# Nanobody substitutions against a lipocalin-like domain-containing protein

Target, a lipocalin-like domain-containing protein: MVKKLLLIPVMVFLFIHSTNAQDISGSWSWNSTEGNNMFTVELIQASEDNYRGNHCSVYLQGDRIDCNDTRDDFTIVLIRKAENIFQGSIRSGYSYAVGNVQLQYLPNEDTMLFSLKSAPKGEYYMPLEARMQRN

Starting nanobody binder, numbered sequentially along the chain: QVKLEESGGGLVQAGRSLRLSCAASEHTDSIYVMGWFRQAPGKERESVAVIFWRSDNASYADSVKGRFTISRDNAKKTLYLQMNSLKPEDTAVYYCAAFNPRSREYPSWGQGTQVTVSS

Predicted structure:
């Protein structure tokens, strides 16, 4: 009699829940401390370890906008490097120059630390670092 | 281009409130960011408040923080500006703007609505 088989489904269910904690898909946003700059990132999971997406910045209270300016492309490409660490590139919609980024998911807060590790070599409007909130 | 129409302006005594509305129509699927801007006579146009269309994330000019509130109703495709504790310095034409990702510095603008605050 397999009464212990009911415990096996529960254990599998718990393991499945723990493996889903690292999905960074969705919309994320940040405001500067002074409140005059805003930044958003929208991410889609392309495969298990690969994400792509788009950014949009509103800087200087709307005087500078740096976003994806094409509808058939993306500005962010990321690869998972560790459980909660993602690295890749971001392309400015202003200059089309590419920078290197890291996103670190913080599961206890459900926040994401965005870091521009290498700035685009051209005009751009995006934060050097931003602790982003899920929308 | 999205069409924007402001309303709710008028003459109001200092210390009172007004609520501005901006109805958006046509091509509204491309709206990412909206905002309120104002221009007083003899001054450059300035940002008052901006909001992301898909979140509650908003930014305010220092001169209006704590007095003005930007909000939206996505079902009605309408942007609002609640203006409390109005001052004579708030006298201006108020413009609604929508930011399109393909318009780096060319948002869509409404025609403007006059707000006049008397002492």
């Amino acid at each position: 009699m397999v009464k212990k088989l009911l415990l096996i489904p529960v254990m599998v269910f718990l393991f499945i829940h723990s493996t889903n904690a690292q999905d960074i898909s969705g919309s994320w946003s940040w405001n500067s401390t002074e409140g005059n700059n805003m930044f958003t990132v929208e991410l889609i999971q392309a495969s298990e370890d690969n994400y792509r997406g788009n950014h949009c910045s509103v800087y200087l209270q709307g005087d500078r906008i740096d976003c994806n300016d094409t509808r058939d492309d993306f500005t962010i490409v990321l690869i998972r490097k560790a459980e909660n660490i993602f690295q890749g590139s971001i392309r400015s919609g202003y200059s089309y120059a590419v920078g290197n980024v890291q996103l670190q998911y913080l599961p206890n807060e459900d926040t994401m630390l965005f870091s521009l590790k290498s700035a685009p070599k051209g005009e751009y409007y995006m934060p050097l670092e931003a602790r982003m909130q899920r929308n | 281009q999205v069409k924007l129409e402001e309303s709710g302006g008028g003459l109001v005594q200092a210390g009172r409130s007004l609520r501005l509305s901006c109805a958006a129509s046509e091509h509204t699927d491309s709206i990412y960011v909206m905002g309120w801007f104002r221009q007083a006579p003899g001054k450059e146009r300035e940002s008052v408040a901006v909001i992301f269309w898909r979140s509650d994330n908003a930014s305010y000019a220092d001169s209006v923080k704590g007095r003005f509130t930007i909000s939206r109703d996505n079902a009605k495709k309408t942007l609002y500006l609640q203006m409390n504790s109005l001052k004579p310095e708030d006298t201006a034409v108020y413009y609604c703007a929508a930011f399109n990702p393909r318009s780096r510095e060319y948002p869509s603008w409404g025609q403007g609505t006059q707000v006049t605050v008397s002492s």

All structures and binding outcomes here are computational estimates, and none has been measured.

## Trial 1: N57T

Does N57T compromise binding? No, predicted binding is intact. The binder's Asn57, in CDR2, rests against target Ser29 and hydrogen-bonds to target Asn31. Threonine bonds to target Glu42 instead, in a shifted pose, which may offset the loss. The starting design remains the baseline.

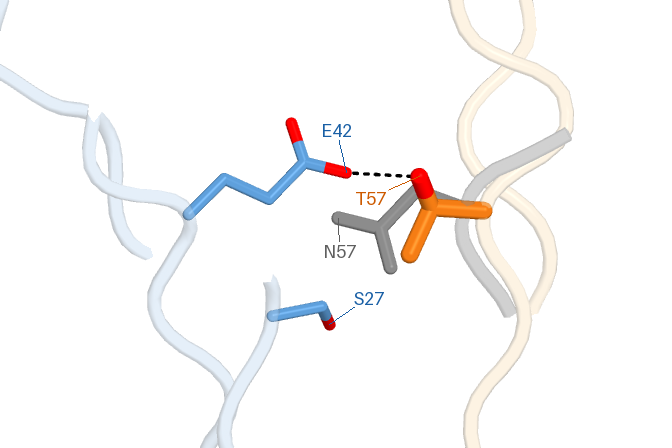
N57T near target Ser27 and Glu42, with the old binder laid onto the new pose, the old side chain gray, the new one orange and target residues blue. Here and below, any dashes link polar atoms that lie close in one sampled model; a bond that most other predictions lack is treated as absent in the text.

## Trial 2: I51R, A58T and S59R

Should the combination of I51R, A58T and S59R be avoided? Yes, predicted binding drops sharply. In the baseline's CDR2, Ile51 grazes target Met38, the Ala58 backbone bonds to target Asn31, and Ser59 meets target Gly35 and Met38. The variant cannot be placed reliably. Two long, charged arginines may crowd this patch, but no single substitution can be blamed.

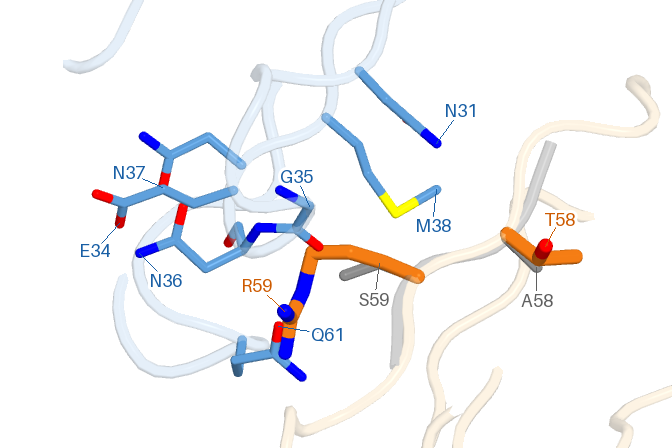
S59R and A58T laid onto the earlier pose, near target Asn31, Gly35 and Met38.

## Trial 3: R102A

Does R102A weaken or strengthen association with the target? It is predicted to do neither, so the baseline stays. Arg102, in the binder's CDR3, lies against the similarly charged target Arg71, whereas alanine makes no lasting contact. Relief from repulsion may balance the lost packing.

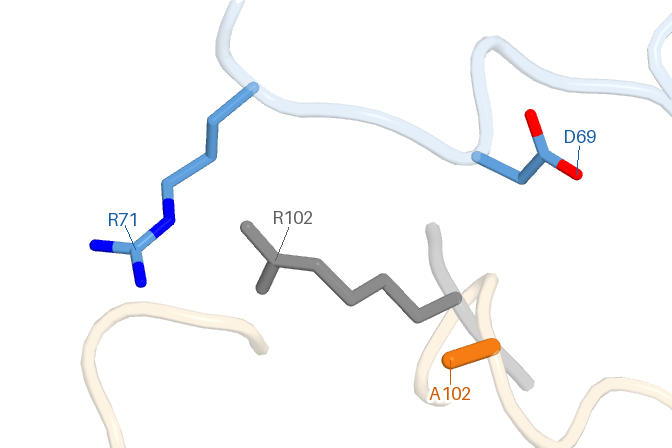
R102A with target Asp69 and Arg71.

## Trial 4: E105Y

Is binding compromised by E105Y? No, it is computed to be about the same. The binder's Glu105, in CDR3, has no consistent partner, and tyrosine only brushes target Asp63 and Tyr94. The pose moves, trading some contacts around target Met38, Val58 and Gln61 for new framework contacts. Glu105 stays.

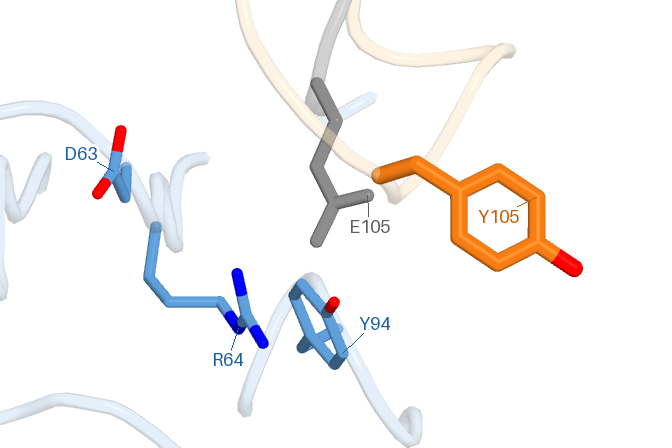
E105Y with target Asp63, Arg64 and Tyr94.

## Trial 5: P101V

Should P101V be avoided? Not necessarily; it is neutral in the prediction. The binder's Pro101, in CDR3, skims target Cys67, Asn68 and Asp69. Valine settles against that aspartate as the pose shifts, but a nonpolar side chain probably gains little beside a charged one. The baseline is unchanged.

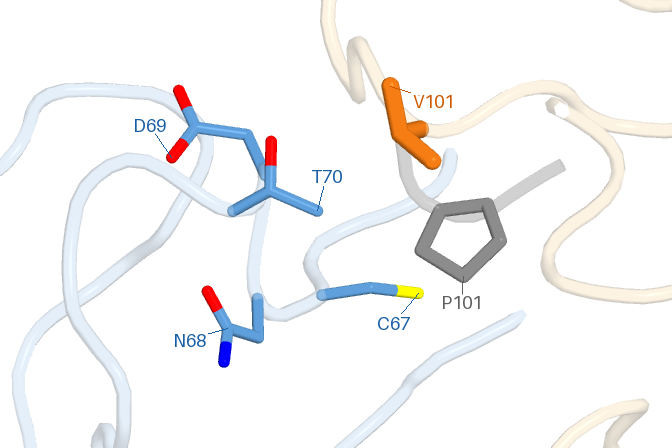
P101V with target Cys67, Asn68, Asp69 and Thr70.

## Trial 6: R104Y

Does R104Y weaken or strengthen the association? It weakens the predicted association. The binder's Arg104, in CDR3, forms a salt bridge with target Asp69 and both packs and hydrogen-bonds with target Tyr94 and Tyr96. The tyrosine variant has no dependable pose, suggesting that a flexible, positive side chain suits this acidic and aromatic patch better.

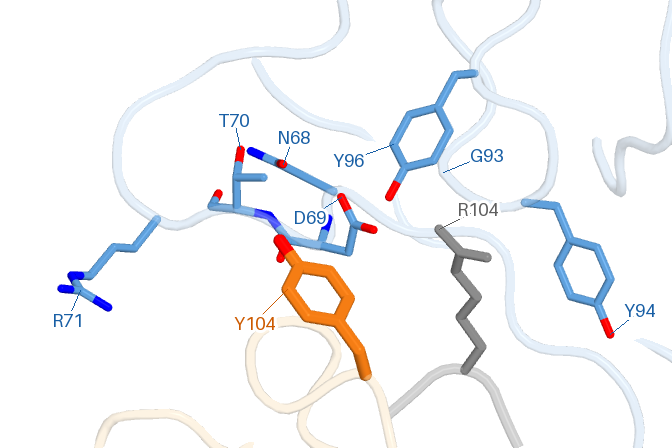
R104Y laid onto the earlier pose, near target Asp69, Tyr94 and Tyr96.

## Trial 7: V50G, P101Q and S103F

Do V50G, P101Q and S103F together compromise binding? Yes, predicted binding suffers. The binder's Val50, in CDR2, leans on target Met38, while its Pro101 and Ser103 make little or no contact. Losing the valine side chain is a plausible cost, but the substitutions are not separated and the variant's placement is too uncertain to tell.

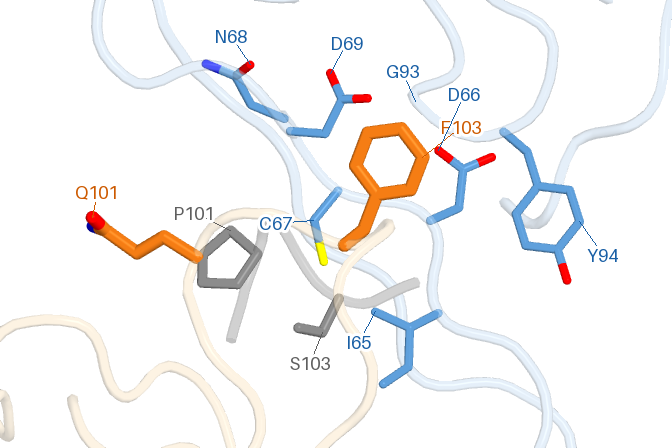
S103F and P101Q laid onto the earlier pose, near target Cys67, Asp69 and Tyr94.

## Trial 8: F99Y

Is F99Y one to avoid? No, it boosts predicted binding and enters the baseline. Both rings at this CDR3 position sit against target Ile65. Elsewhere, binder Asn57 gains a bond to the target Trp30 backbone, and binder Arg104 loses its packing with target Tyr96. The neutral R102A brings those same changes, so the contacts do not explain the gain.

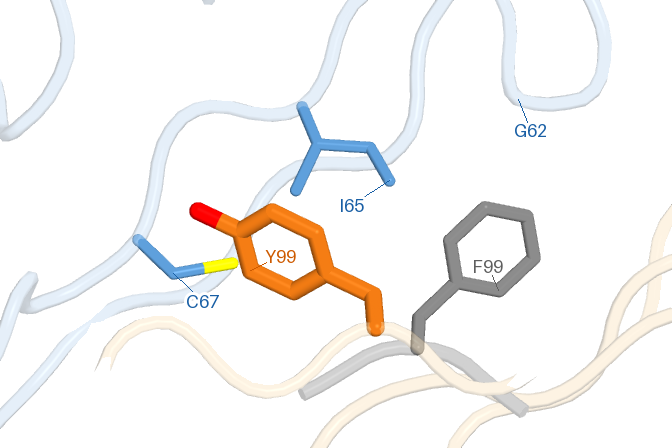
F99Y with target Gly62, Ile65 and Cys67.

## Trial 9: S59L

Does S59L loosen or tighten the association? It tightens it in the model and is carried forward. The binder's Ser59 bonds to the target Gly35 backbone and touches target Met38. Leucine gives up that bond but spreads across target Asn36, Asn37, Met38, Val58 and Gln61, probably burying more nonpolar surface. Binder Arg54 also gains a salt bridge with target Glu42.

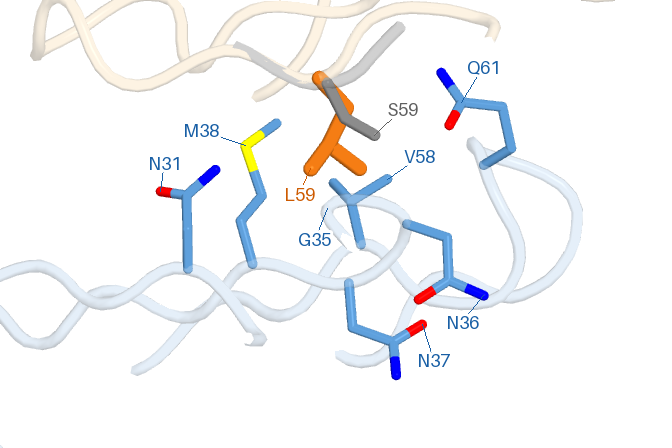
S59L with target Gly35, Asn36, Met38, Val58 and Gln61.

## Trial 10: N57E

Does N57E compromise binding? Yes, computed binding is weaker. The binder's Asn57 hydrogen-bonds to target Asn31 and the target Trp30 backbone, whereas glutamate engages only target Ser29. The backbone bond from binder Ala58 to target Asn31 also disappears. Unlike an amide, a carboxylate cannot donate hydrogen bonds, which may unsettle this network.

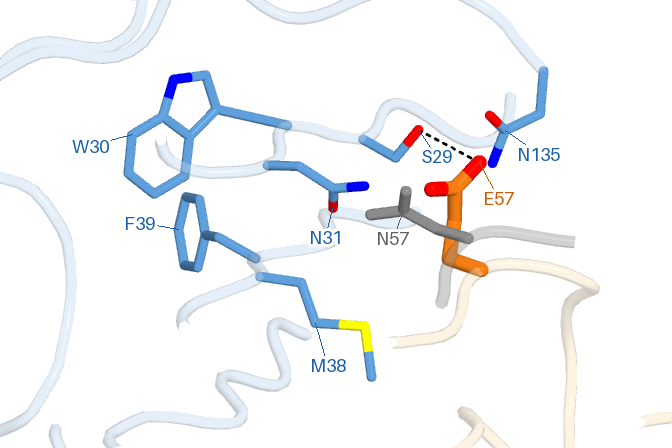
N57E with target Ser29, Trp30, Asn31 and Met38.

## Trial 11: F52Y

Should F52Y be avoided? Not necessarily; the expected effect is neutral. The binder's Phe52, in CDR2, covers target Met38, Phe39, Thr40, Cys56 and Val58. Tyrosine adds hydrogen bonds to the target backbone here, but binder Arg54 loses its salt bridge with target Glu42. These changes may cancel, and Phe52 stays.

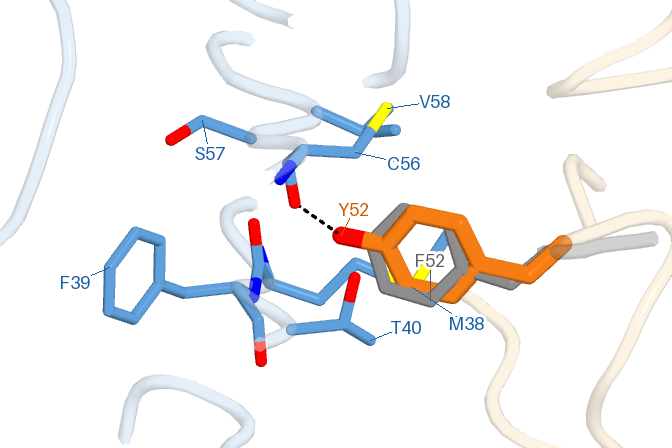
F52Y with target Met38, Phe39, Thr40, Cys56 and Val58.

## Trial 12: R102K

Does R102K weaken or strengthen the association? Neither, by prediction, and it is not adopted. In this baseline, binder Arg102 touches and hydrogen-bonds to target Thr70. Lysine finds no stable partner, which suggests that this contact contributes little.

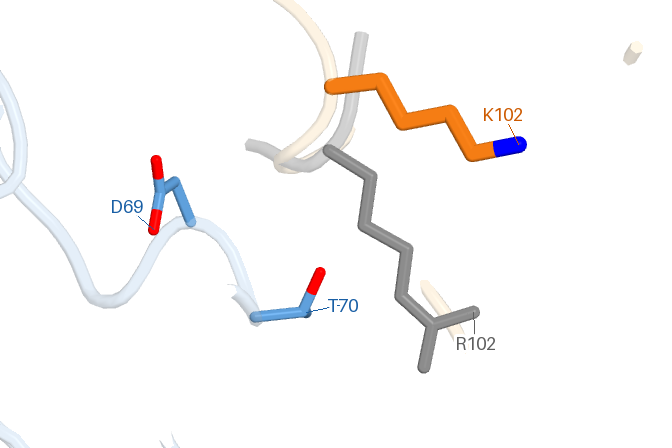
R102K with target Asp69 and Thr70.

## Trial 13: Y99K

Is binding compromised by Y99K? Yes, it is predicted to weaken. Lysine still reaches target Ile65, as binder Tyr99 does, but the salt bridge between binder Arg54 and target Glu42 is lost. An aromatic ring probably covers the nonpolar isoleucine better than a flexible, charged chain.

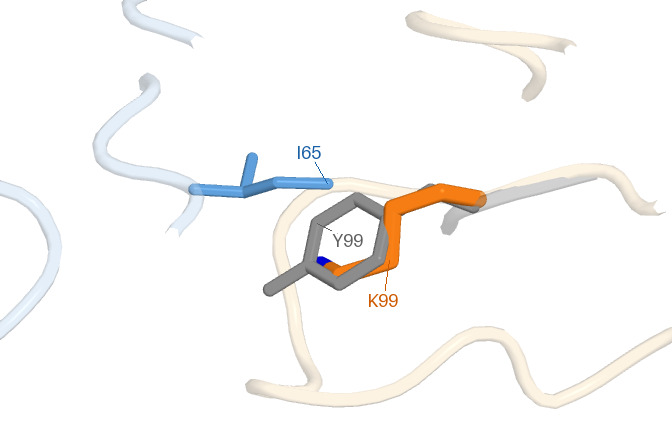
Y99K with target Ile65.

## Trial 14: F52I, L59S and R104K

Should the combination of F52I, L59S and R104K be avoided? No, predicted binding improves, and all three enter the baseline. Binder Ile52 keeps the ring's contacts with target Met38, Cys56 and Val58 but leaves target Phe39 and Thr40. Binder Ser55 now bonds to that threonine. The restored Ser59 packs less widely than leucine, yet it and the binder's Tyr60 backbone hydrogen-bond to target Gln61. Lys104 retains target Tyr94 and Tyr96 as partners, without arginine's bonds to the backbone.

A smaller residue at position 52 may let CDR2 settle differently, which could explain why serine works here although leucine outperforms it in trial 9. The credit belongs to the set as a whole.

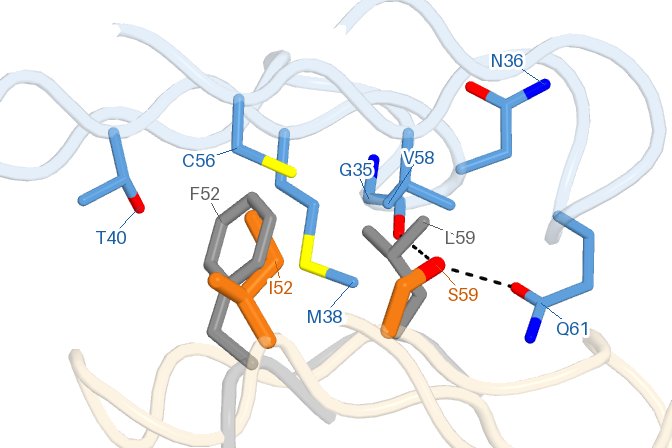
L59S and F52I with target Met38, Thr40, Cys56, Val58 and Gln61.

## Trial 15: P101V

Does P101V weaken or strengthen association on this baseline? The model says neither, so proline stays. Both side chains lie against target Asp69, and valine adds no partner. Binder Tyr106 loses contact with target Ile65 at no evident cost.

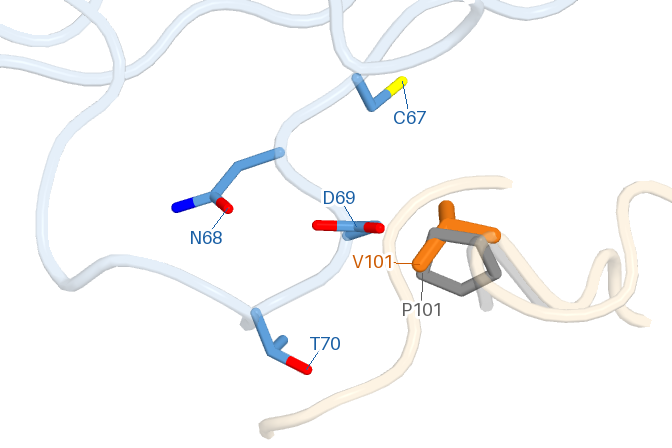
P101V beside target Cys67, Asn68, Asp69 and Thr70.

## Trial 16: Y32H, V50E and I52V

Do Y32H, V50E and I52V together compromise binding? Yes, the predicted loss is large. In CDR1, histidine gives up Tyr32's contact with target Thr70. In CDR2, Glu50 only grazes target Met38 and Val58, where valine packs, and Val52 keeps only Met38 of isoleucine's target partners. Hydrogen bonds to target Trp30, Asn31 and Gln61 also go. A charge on this nonpolar patch is a likely cause, though V50E is not tested alone.

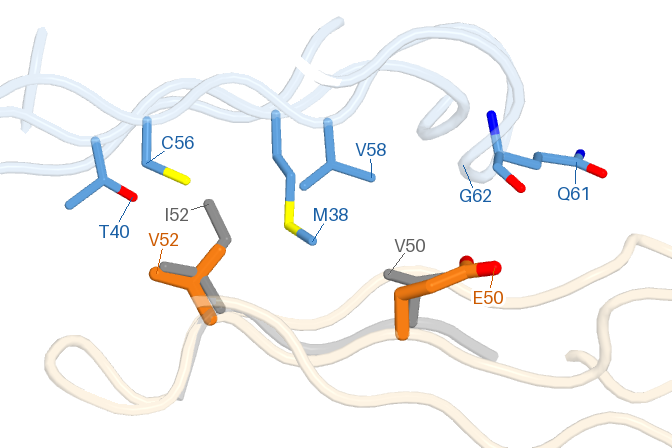
I52V and V50E with target Met38, Cys56, Val58 and Gln61.

## Trial 17: N57E

Should N57E be avoided on this baseline? Yes, predicted binding drops again. Glutamate bonds to target Ser29 and touches target Thr40, but forfeits asparagine's bonds to target Trp30 and Asn31. Binder Ala58 again loses its backbone bond, supporting the idea that glutamate disturbs its neighbors too.

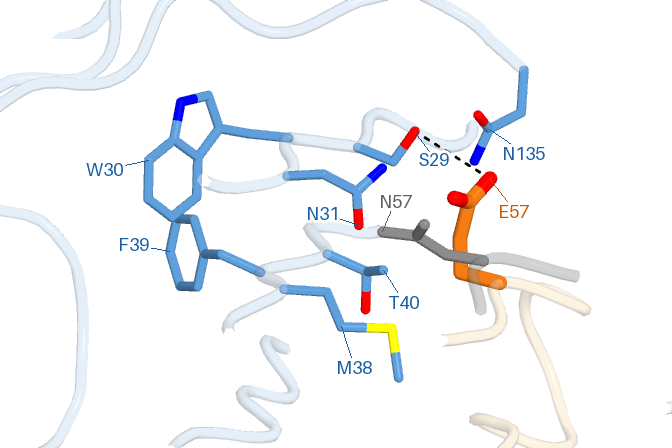
N57E with target Ser29, Trp30, Asn31 and Thr40.

## Trial 18: Y106W

Does Y106W weaken or strengthen the association? It is expected to do neither, and Tyr106 stays. Either residue at this CDR3 position bonds to the target Gly62 backbone and rests on target Ile65, so the larger ring appears to do the same job.

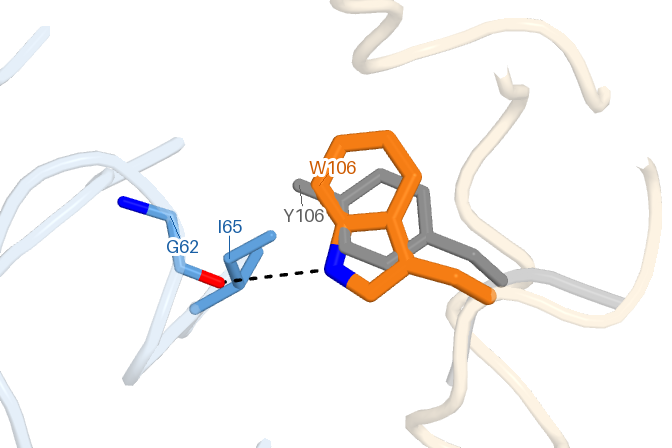
Y106W with target Gly62 and Ile65.

## What the target wants from a binder

The best design comes from trial 14: QVKLEESGGGLVQAGRSLRLSCAASEHTDSIYVMGWFRQAPGKERESVAVIIWRSDNASYADSVKGRFTISRDNAKKTLYLQMNSLKPEDTAVYYCAAYNPRSKEYPSWGQGTQVTVSS

It differs from the start by F52I, F99Y and R104K, and is predicted to bind far better, with a confidently modelled interface.

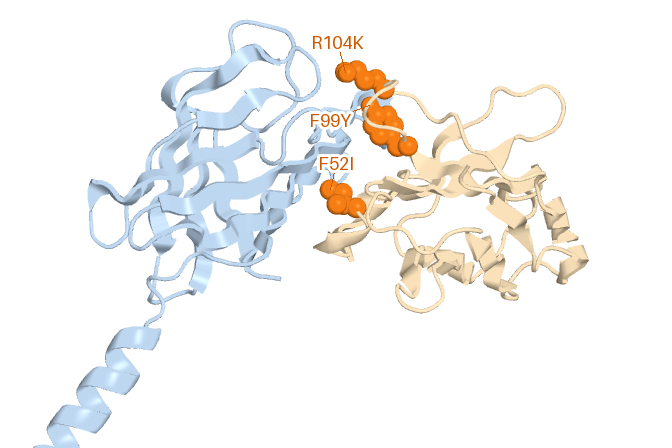
The final complex, with the target pale blue, the binder pale orange and side chains that differ from the start as orange spheres.

In CDR2, the predictions favor nonpolar side chains at binder positions 50 and 52, here valine and isoleucine, over target Met38, Cys56 and Val58. Around that patch they favor uncharged hydrogen-bonding groups: Ser55 toward target Thr40, Asn57 and the Ala58 backbone toward target Asn31, and Ser59 toward target Gln61. Position 59 appears to depend on context, with leucine preferred alongside binder Phe52 and Arg104.

In CDR3, they favor tyrosine at 99 against target Ile65, and lysine or arginine at 104 beside target Tyr94 and Tyr96. Binder positions 101, 102, 105 and 106 tolerate the single substitutions tried, without gain.

The predictions argue against glutamate at 57, lysine at 99 and tyrosine at 104. They also disfavor combinations that put glycine or glutamate at 50, or arginines at 51 and 59, although the individual costs there remain unknown.